Client: The target is a DUF922 domain-containing protein from Geobacteraceae: MTRQFICLIAGALFCASPVLAEKVGTETIKLAKYDEKNLFQLKRPEVALDLKEKHEYYDIRGTSLTELRKQMKENGTRWNDNHTYAALTTWNIRYNYDINESGGRYSVASVKTKVDIVYRYPRLASAAGMSEQLAGQWSSYMENVTIHEIGHKDIAVKAAADINGALSSLGNFSSRRELNNVVDRVVEARLKTLKEDQIRYDAETHHGETQGAILR

The starting design is a 71-residue minibinder: MSRRERFYERLARDGQPSNPGPQLYTARLVDPDGNRLTVTGNDPDGVAEYELADGRVVTLRPGDDVVVRRR

A model of the two together, with the target as the first chain:
Amino acid sequence: MTRQFICLIAGALFCASPVLAEKVGTETIKLAKYDEKNLFQLKRPEVALDLKEKHEYYDIRGTSLTELRKQMKENGTRWNDNHTYAALTTWNIRYNYDINESGGRYSVASVKTKVDIVYRYPRLASAAGMSEQLAGQWSSYMENVTIHEIGHKDIAVKAAADINGALSSLGNFSSRRELNNVVDRVVEARLKTLKEDQIRYDAETHHGETQGAILR
Amino acid sequence: MSRRERFYERLARDGQPSNPGPQLYTARLVDPDGNRLTVTGNDPDGVAEYELADGRVVTLRPGDDVVVRRR
């Protein structure tokens, strides 16, 4: 489907091959466009993505690198893998879609995704007794930790956008059950990619170390 | 335990920032009108709230598969 191009071919959307439909980002790309004068044109599915971010903190205190590391190890987020993380990002992706039924054909009419992000970070409860050097090291560490954790969020948001794109491109099906089954398979593939991308991100950055997210 | 799992485990033990693993947890809901909602996330204790058209709020936890009845 195109949003910005003029499409003069009535009914072509039912039989048309894919076009530059997925090319976005360049101002020249438009999918086949719904023509209001031709009621037989297939209307493009509407898509929406909503992102909400929340920050949660745990307190630490200390006047040395060793003490701060110990505090993060003790007070950080304990996960179900029996490890404690100094910082982490959790994400939840929701999706739902509306189905259009016309003439015994079923298609996606709209897709909505929502991404809920929660960041969990350490926070200095007090700077009392902390040297200027240590305070600077902590500040730099937290800046870099934030960069790393935002990377996890960006990957989740991309997956939600990919789900929107995939579901809005499915075409027509002969039953609601068949459409639902295809949606499930397509989303599962995108979630598998999300899983792989999250693993790769941590592997490539050494859990943020290459980004400076390591307290020296 | 695989070589990758041992590597990941060692990094997590050092208290470095990290996504704690990409284990996915899914919950599903079907509302009284047959509309479907799926929630997937990486938090095993994650909770999502879904507000129905009639104002009821359903709490979804990993593994839930909920069918909501009409009032």

How does it sit?

Consultant: Its second strand pairs with the target's backbone at I93 and Y95. The binder loop from P17 to L24 lies across target residues including Y85, H152 and W91, and the first helix touches target H83 and H207. All structures and outcomes here are model predictions, so experiments might show something different.

Client: What does D43E do to the binder?

Consultant: It ranks worse. In the loop after the second strand, D43 rests against target W79 and T90. Glutamate keeps both, adding a hydrogen bond to T90 and a salt bridge to target R120, but binder L24 and Y25 lose their contacts with target L191 and N80. The longer side chain may shift the fit.

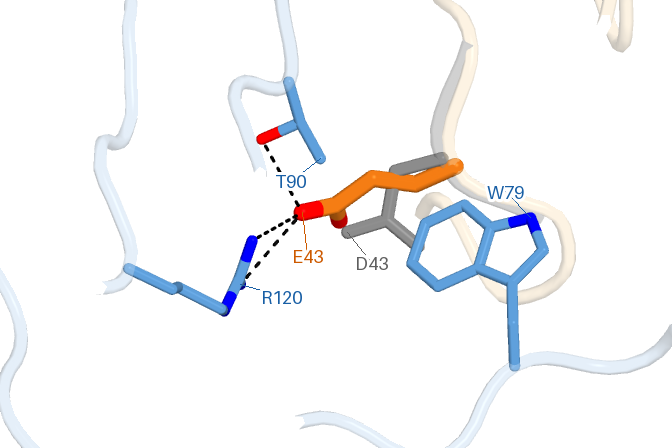
D43E is shown with the old side chain gray, the new one orange, and target W79, T90 and R120 blue. In every panel, a dashed line is a polar contact in that particular model; the text goes by what most predictions agree on, which may be fewer bonds.

Client: And D43T?

Consultant: Predicted affinity falls sharply. This variant cannot be placed reliably on the target, so there are no contacts to explain the loss. D43 stays.

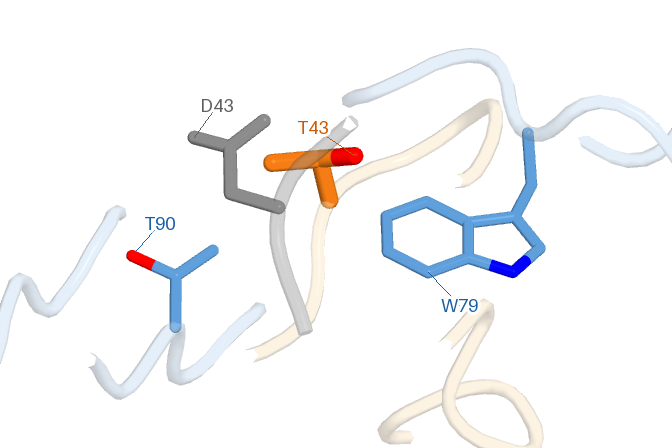
D43T is shown beside target W79 and T90.

Client: What about G41S, in the second strand?

Consultant: Predicted affinity rises. Glycine hardly reaches the target, whereas serine hydrogen-bonds to the backbone of target W91 and leans on N92. Replacing flexible glycine may also steady the strand. This variant becomes the parent sequence, on which further mutations are made and judged.

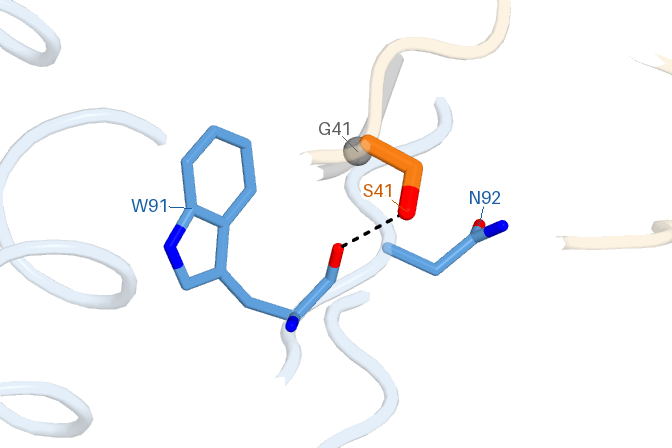
G41S appears with target W91 and N92.

Client: How does Q16S compare?

Consultant: It ranks about the same. The loop glutamine hydrogen-bonds to the backbone of target H206 and touches I214, while serine only grazes that area. Those contacts seem dispensable, and the parent sequence keeps Q16.

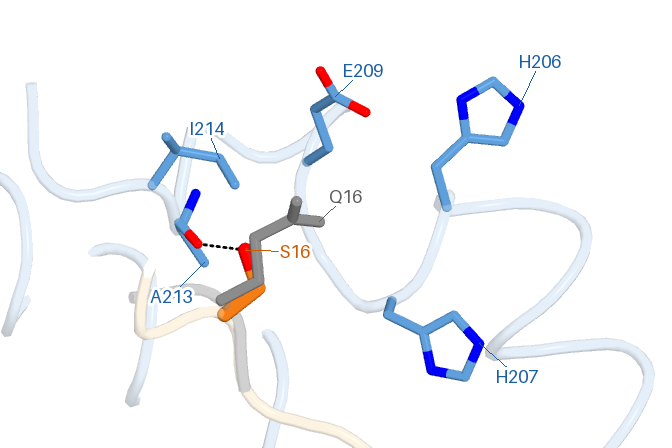
Q16S is drawn among target H206, H207, E209, A213 and I214.

Client: And next door, P17L?

Consultant: Predicted affinity increases. Proline lies against target V145, H148 and A213; leucine instead meets H83 and Y85 and forms a backbone hydrogen bond with A86. Unlike proline, leucine has a backbone NH to donate, which may help the loop settle differently. Binder F7 and Y8 also gain contacts, though S18 loses some. The mutation is carried forward.

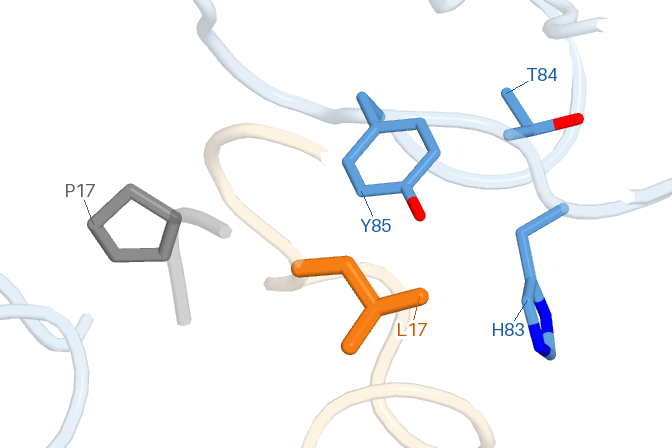
P17L is shown near target H83, T84 and Y85, with the old binder laid onto the new pose.

Client: What happens with R36Q?

Consultant: Predicted affinity holds steady. Glutamine gives up this strand arginine's salt bridge to target D184 and hydrogen bond to Y97. Binder R28 then pairs with D184, which may compensate. R36 stays.

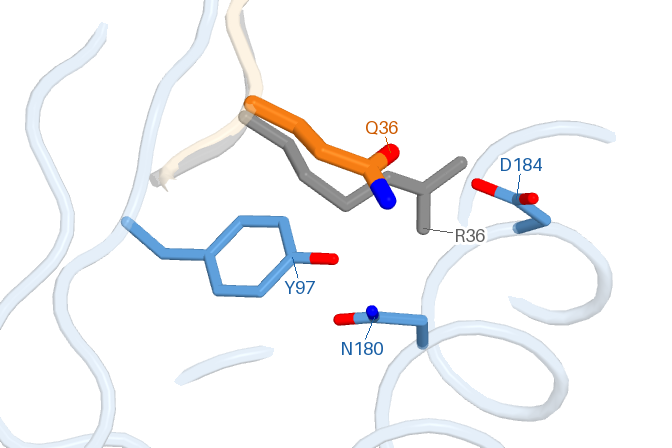
R36Q appears beside target Y97, N180 and D184.

Client: And Y50F, in the third strand?

Consultant: The ranking is essentially unchanged. Tyrosine only brushes target R94, and phenylalanine sits against it without evident benefit, so Y50 remains.

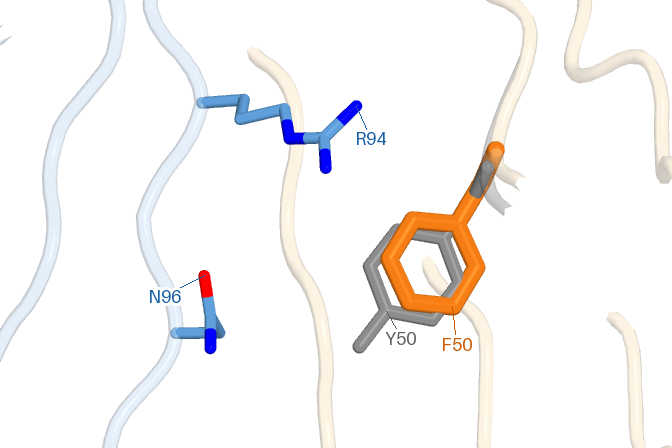
Y50F is drawn with target R94 and N96.

Client: How does L17I fare?

Consultant: It ranks worse than the parent sequence. Isoleucine keeps target Y85 and the backbone bond to A86 but trades H83 for H207, and binder Y8 loses its hydrogen bond to Y85. Branching close to the backbone may suit this site less well.

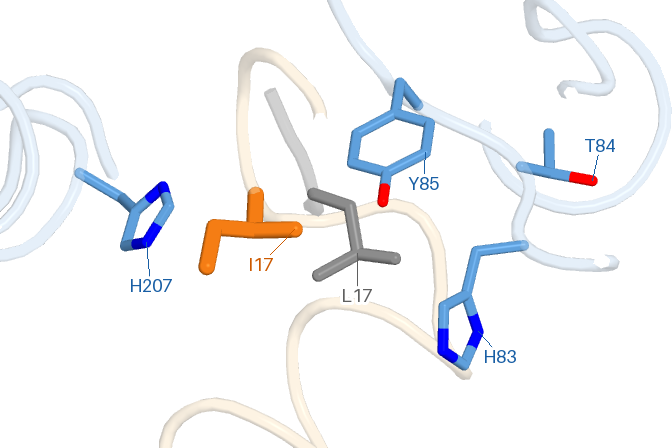
L17I is shown among target H83, T84, Y85 and H207.

Client: What about P22E, further along the loop?

Consultant: Predicted affinity is lower. Proline nestles against K195, Q198 and I199 on a target helix. Glutamate retains the Q198 contact and gains a hydrogen bond from its backbone to K195, but leaves I199. The compact, rigid ring probably fits this surface better.

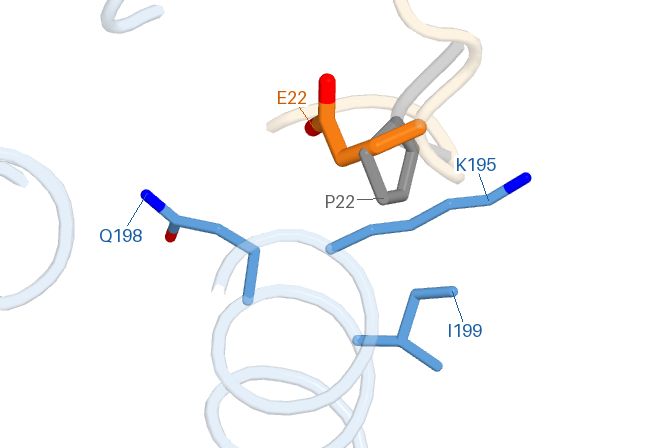
P22E appears with target K195, Q198 and I199.

Client: And S41H?

Consultant: It ranks level with the parent sequence. Histidine loses serine's hydrogen bond to the backbone of target W91 and rests on N92. Serine's advantage over glycine may therefore come from having a side chain more than from that particular bond. S41 is kept.

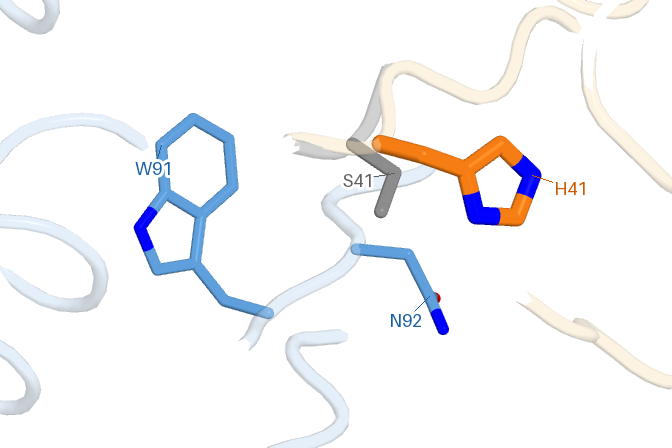
S41H is drawn beside target W91 and N92.

Client: What does L24P do?

Consultant: Predicted affinity decreases steeply. This loop leucine covers target W91, L191 and K195, while proline reaches only K195. Lost hydrophobic packing is a likely cause, and proline may also distort the backbone, since binder Y25 and R36 lose hydrogen bonds to the target.

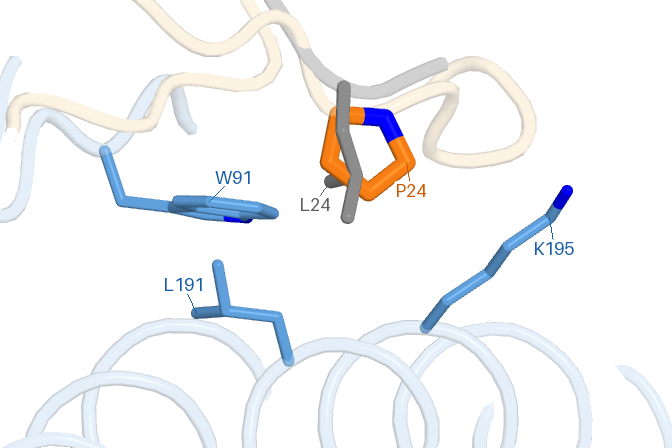
L24P is shown against target W91, L191 and K195.

Client: And S18L?

Consultant: Predicted affinity is higher. In the parent sequence, this loop serine makes only glancing contact. Leucine reaches target A87 and H148, plausibly filling unused space with nonpolar surface, and binder D14 now meets target R69. The mutation joins the parent sequence.

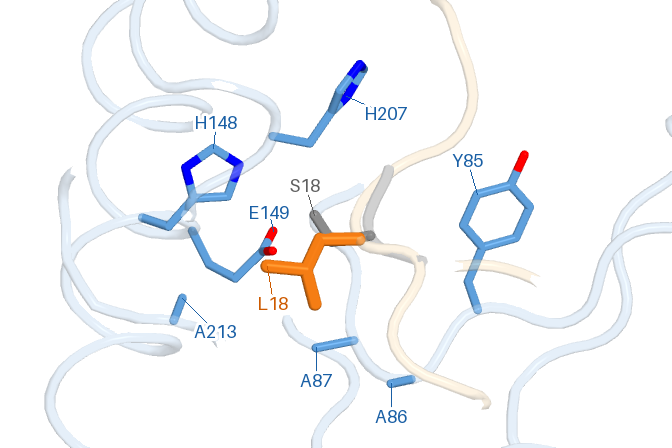
S18L appears among target residues including Y85, A87, H148 and H207.

Client: How about its neighbor, N19S?

Consultant: There is little change in predicted affinity. Serine loses asparagine's hydrogen bond to target H152 but keeps those to E149 and the backbones of A87 and T89. A smaller polar residue seems sufficient, though N19 stays.

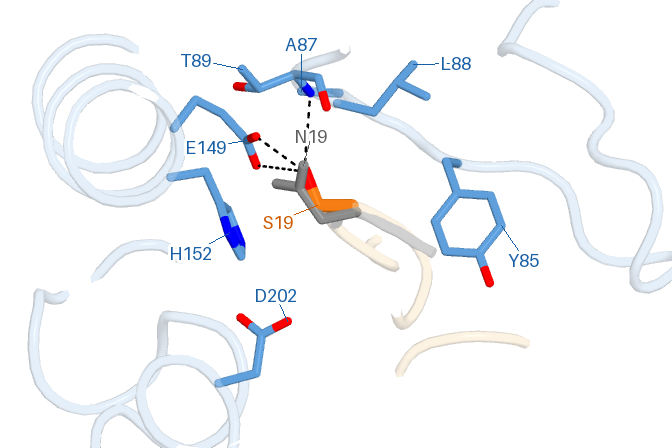
N19S is drawn with target residues including A87, T89, E149 and H152.

Client: What comes of N42M?

Consultant: It ranks about the same. Just past the second strand, asparagine's side chain hydrogen-bonds to the backbone of target T89 and W91. Methionine loses those bonds but preserves the backbone pairing with W91 and the packing against T90 and W91, which may be enough. N42 remains.

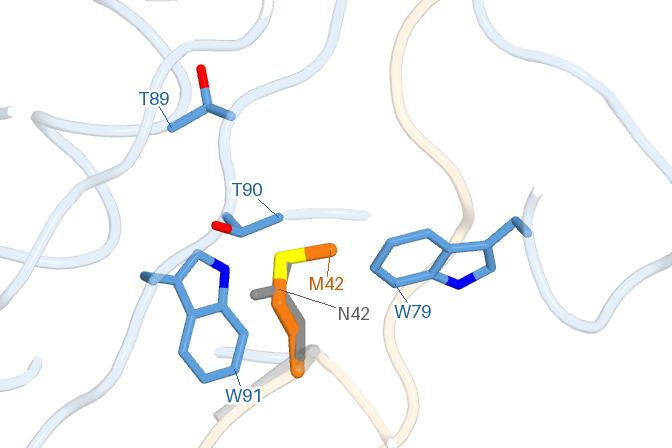
N42M is shown near target W79, T89, T90 and W91.

Client: And N19Q?

Consultant: Predicted affinity is similar, so the parent sequence stands. Glutamine drops the hydrogen bonds to target E149 and H152 while retaining those to the A87 and T89 backbones, suggesting the first pair is optional.

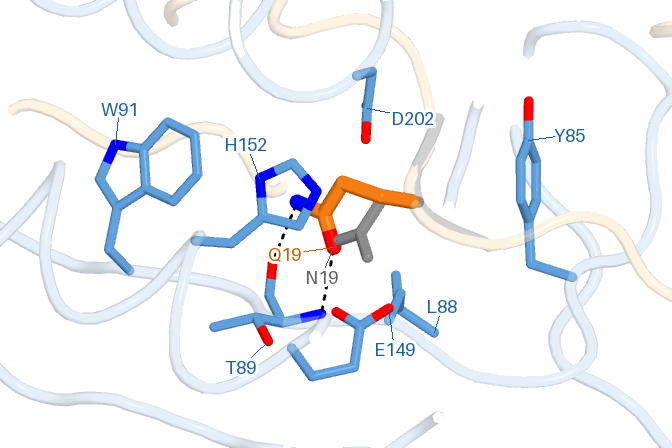
N19Q appears with target residues including L88, T89, E149 and H152.

Client: What about N19L?

Consultant: Predicted affinity falls. Leucine keeps the backbone pairing with target A87 and contacts W79, Y85 and L88, but its side chain cannot hydrogen-bond. Asparagine, serine and glutamine all bond to the backbone of target T89, so that may be the important loss. Binder P20 also loses its hold on W79 and L88.

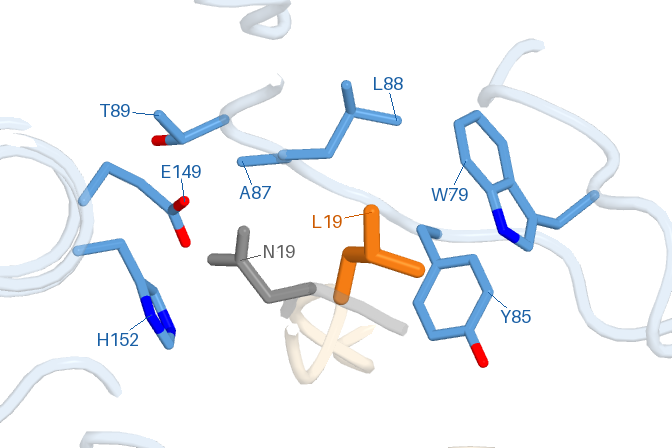
N19L is drawn among target residues including W79, Y85, L88 and T89.

Client: How does Y8E, in the first helix, rank?

Consultant: About level with the parent sequence. Tyrosine hydrogen-bonds to target Y85 and leans on H207; glutamate both touches and hydrogen-bonds to H207. The exchange appears even, and Y8 is retained.

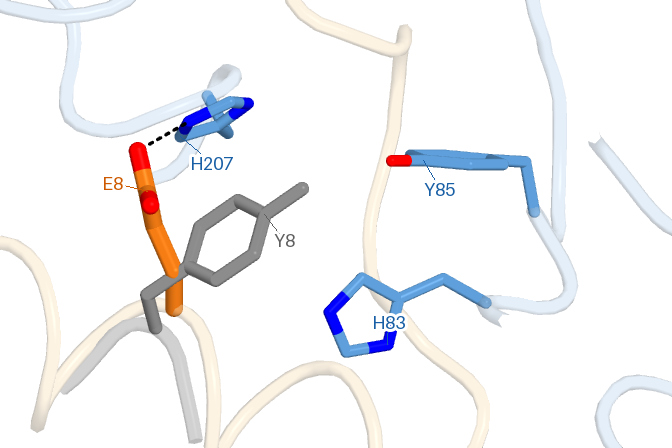
Y8E is shown with target H83, Y85 and H207.

Client: And T38N?

Consultant: Predicted affinity barely moves. Threonine's side-chain hydrogen bond to target Y95 disappears, but asparagine keeps the packing and backbone pairing there, which probably matter more in this strand. T38 stays.

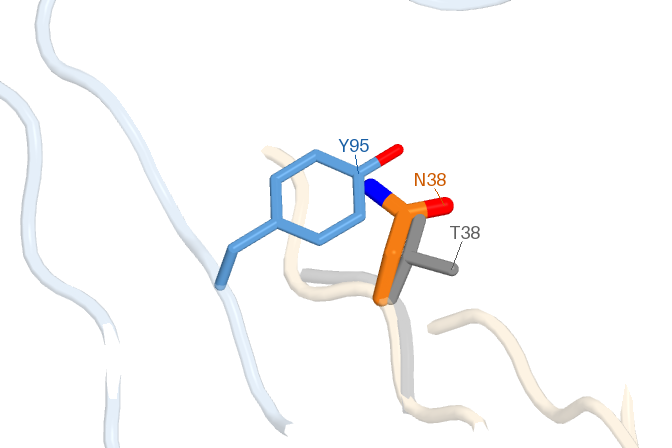
T38N appears beside target Y95.

Client: Which design ranks best overall?

Consultant: The one carrying G41S, P17L and S18L, which ranks far better than the start and has a confidently predicted interface: MSRRERFYERLARDGQLLNPGPQLYTARLVDPDGNRLTVTSNDPDGVAEYELADGRVVTLRPGDDVVVRRR

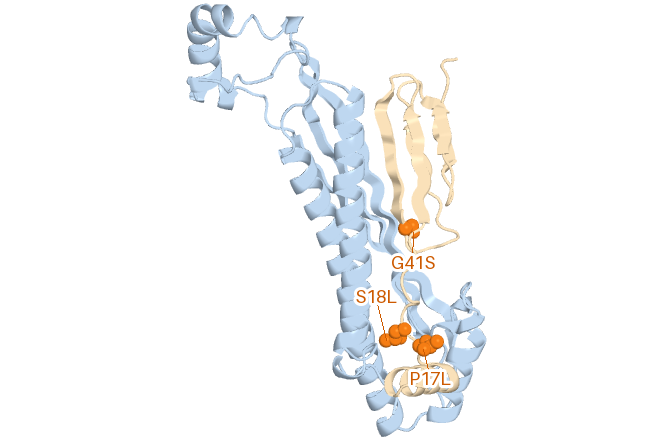
The final complex is shown with the target pale blue, the binder pale orange, and the side chains changed from the start as orange spheres.

Client: So what does this target want from a binder?

Consultant: The predictions favor backbone pairing from binder positions 38, 40 and 42 to target Y95, I93 and W91, alongside a closely packed loop. That loop does best with leucine at 17 against target H83 and Y85, leucine at 18 against A87 and H148, proline at 22 against the helix bearing I199, and leucine at 24 over W91 and L191.

They also favor a polar side chain at binder position 19 that reaches the backbone of target T89, serine or histidine over glycine at 41, and aspartate at 43. Binder positions 8, 16, 36, 38, 42 and 50 each tolerate the substitution tried. For predicted affinity, avoid above all proline at 24 and threonine at 43, and also glutamate at 22 or 43, isoleucine or proline at 17, and leucine at 19.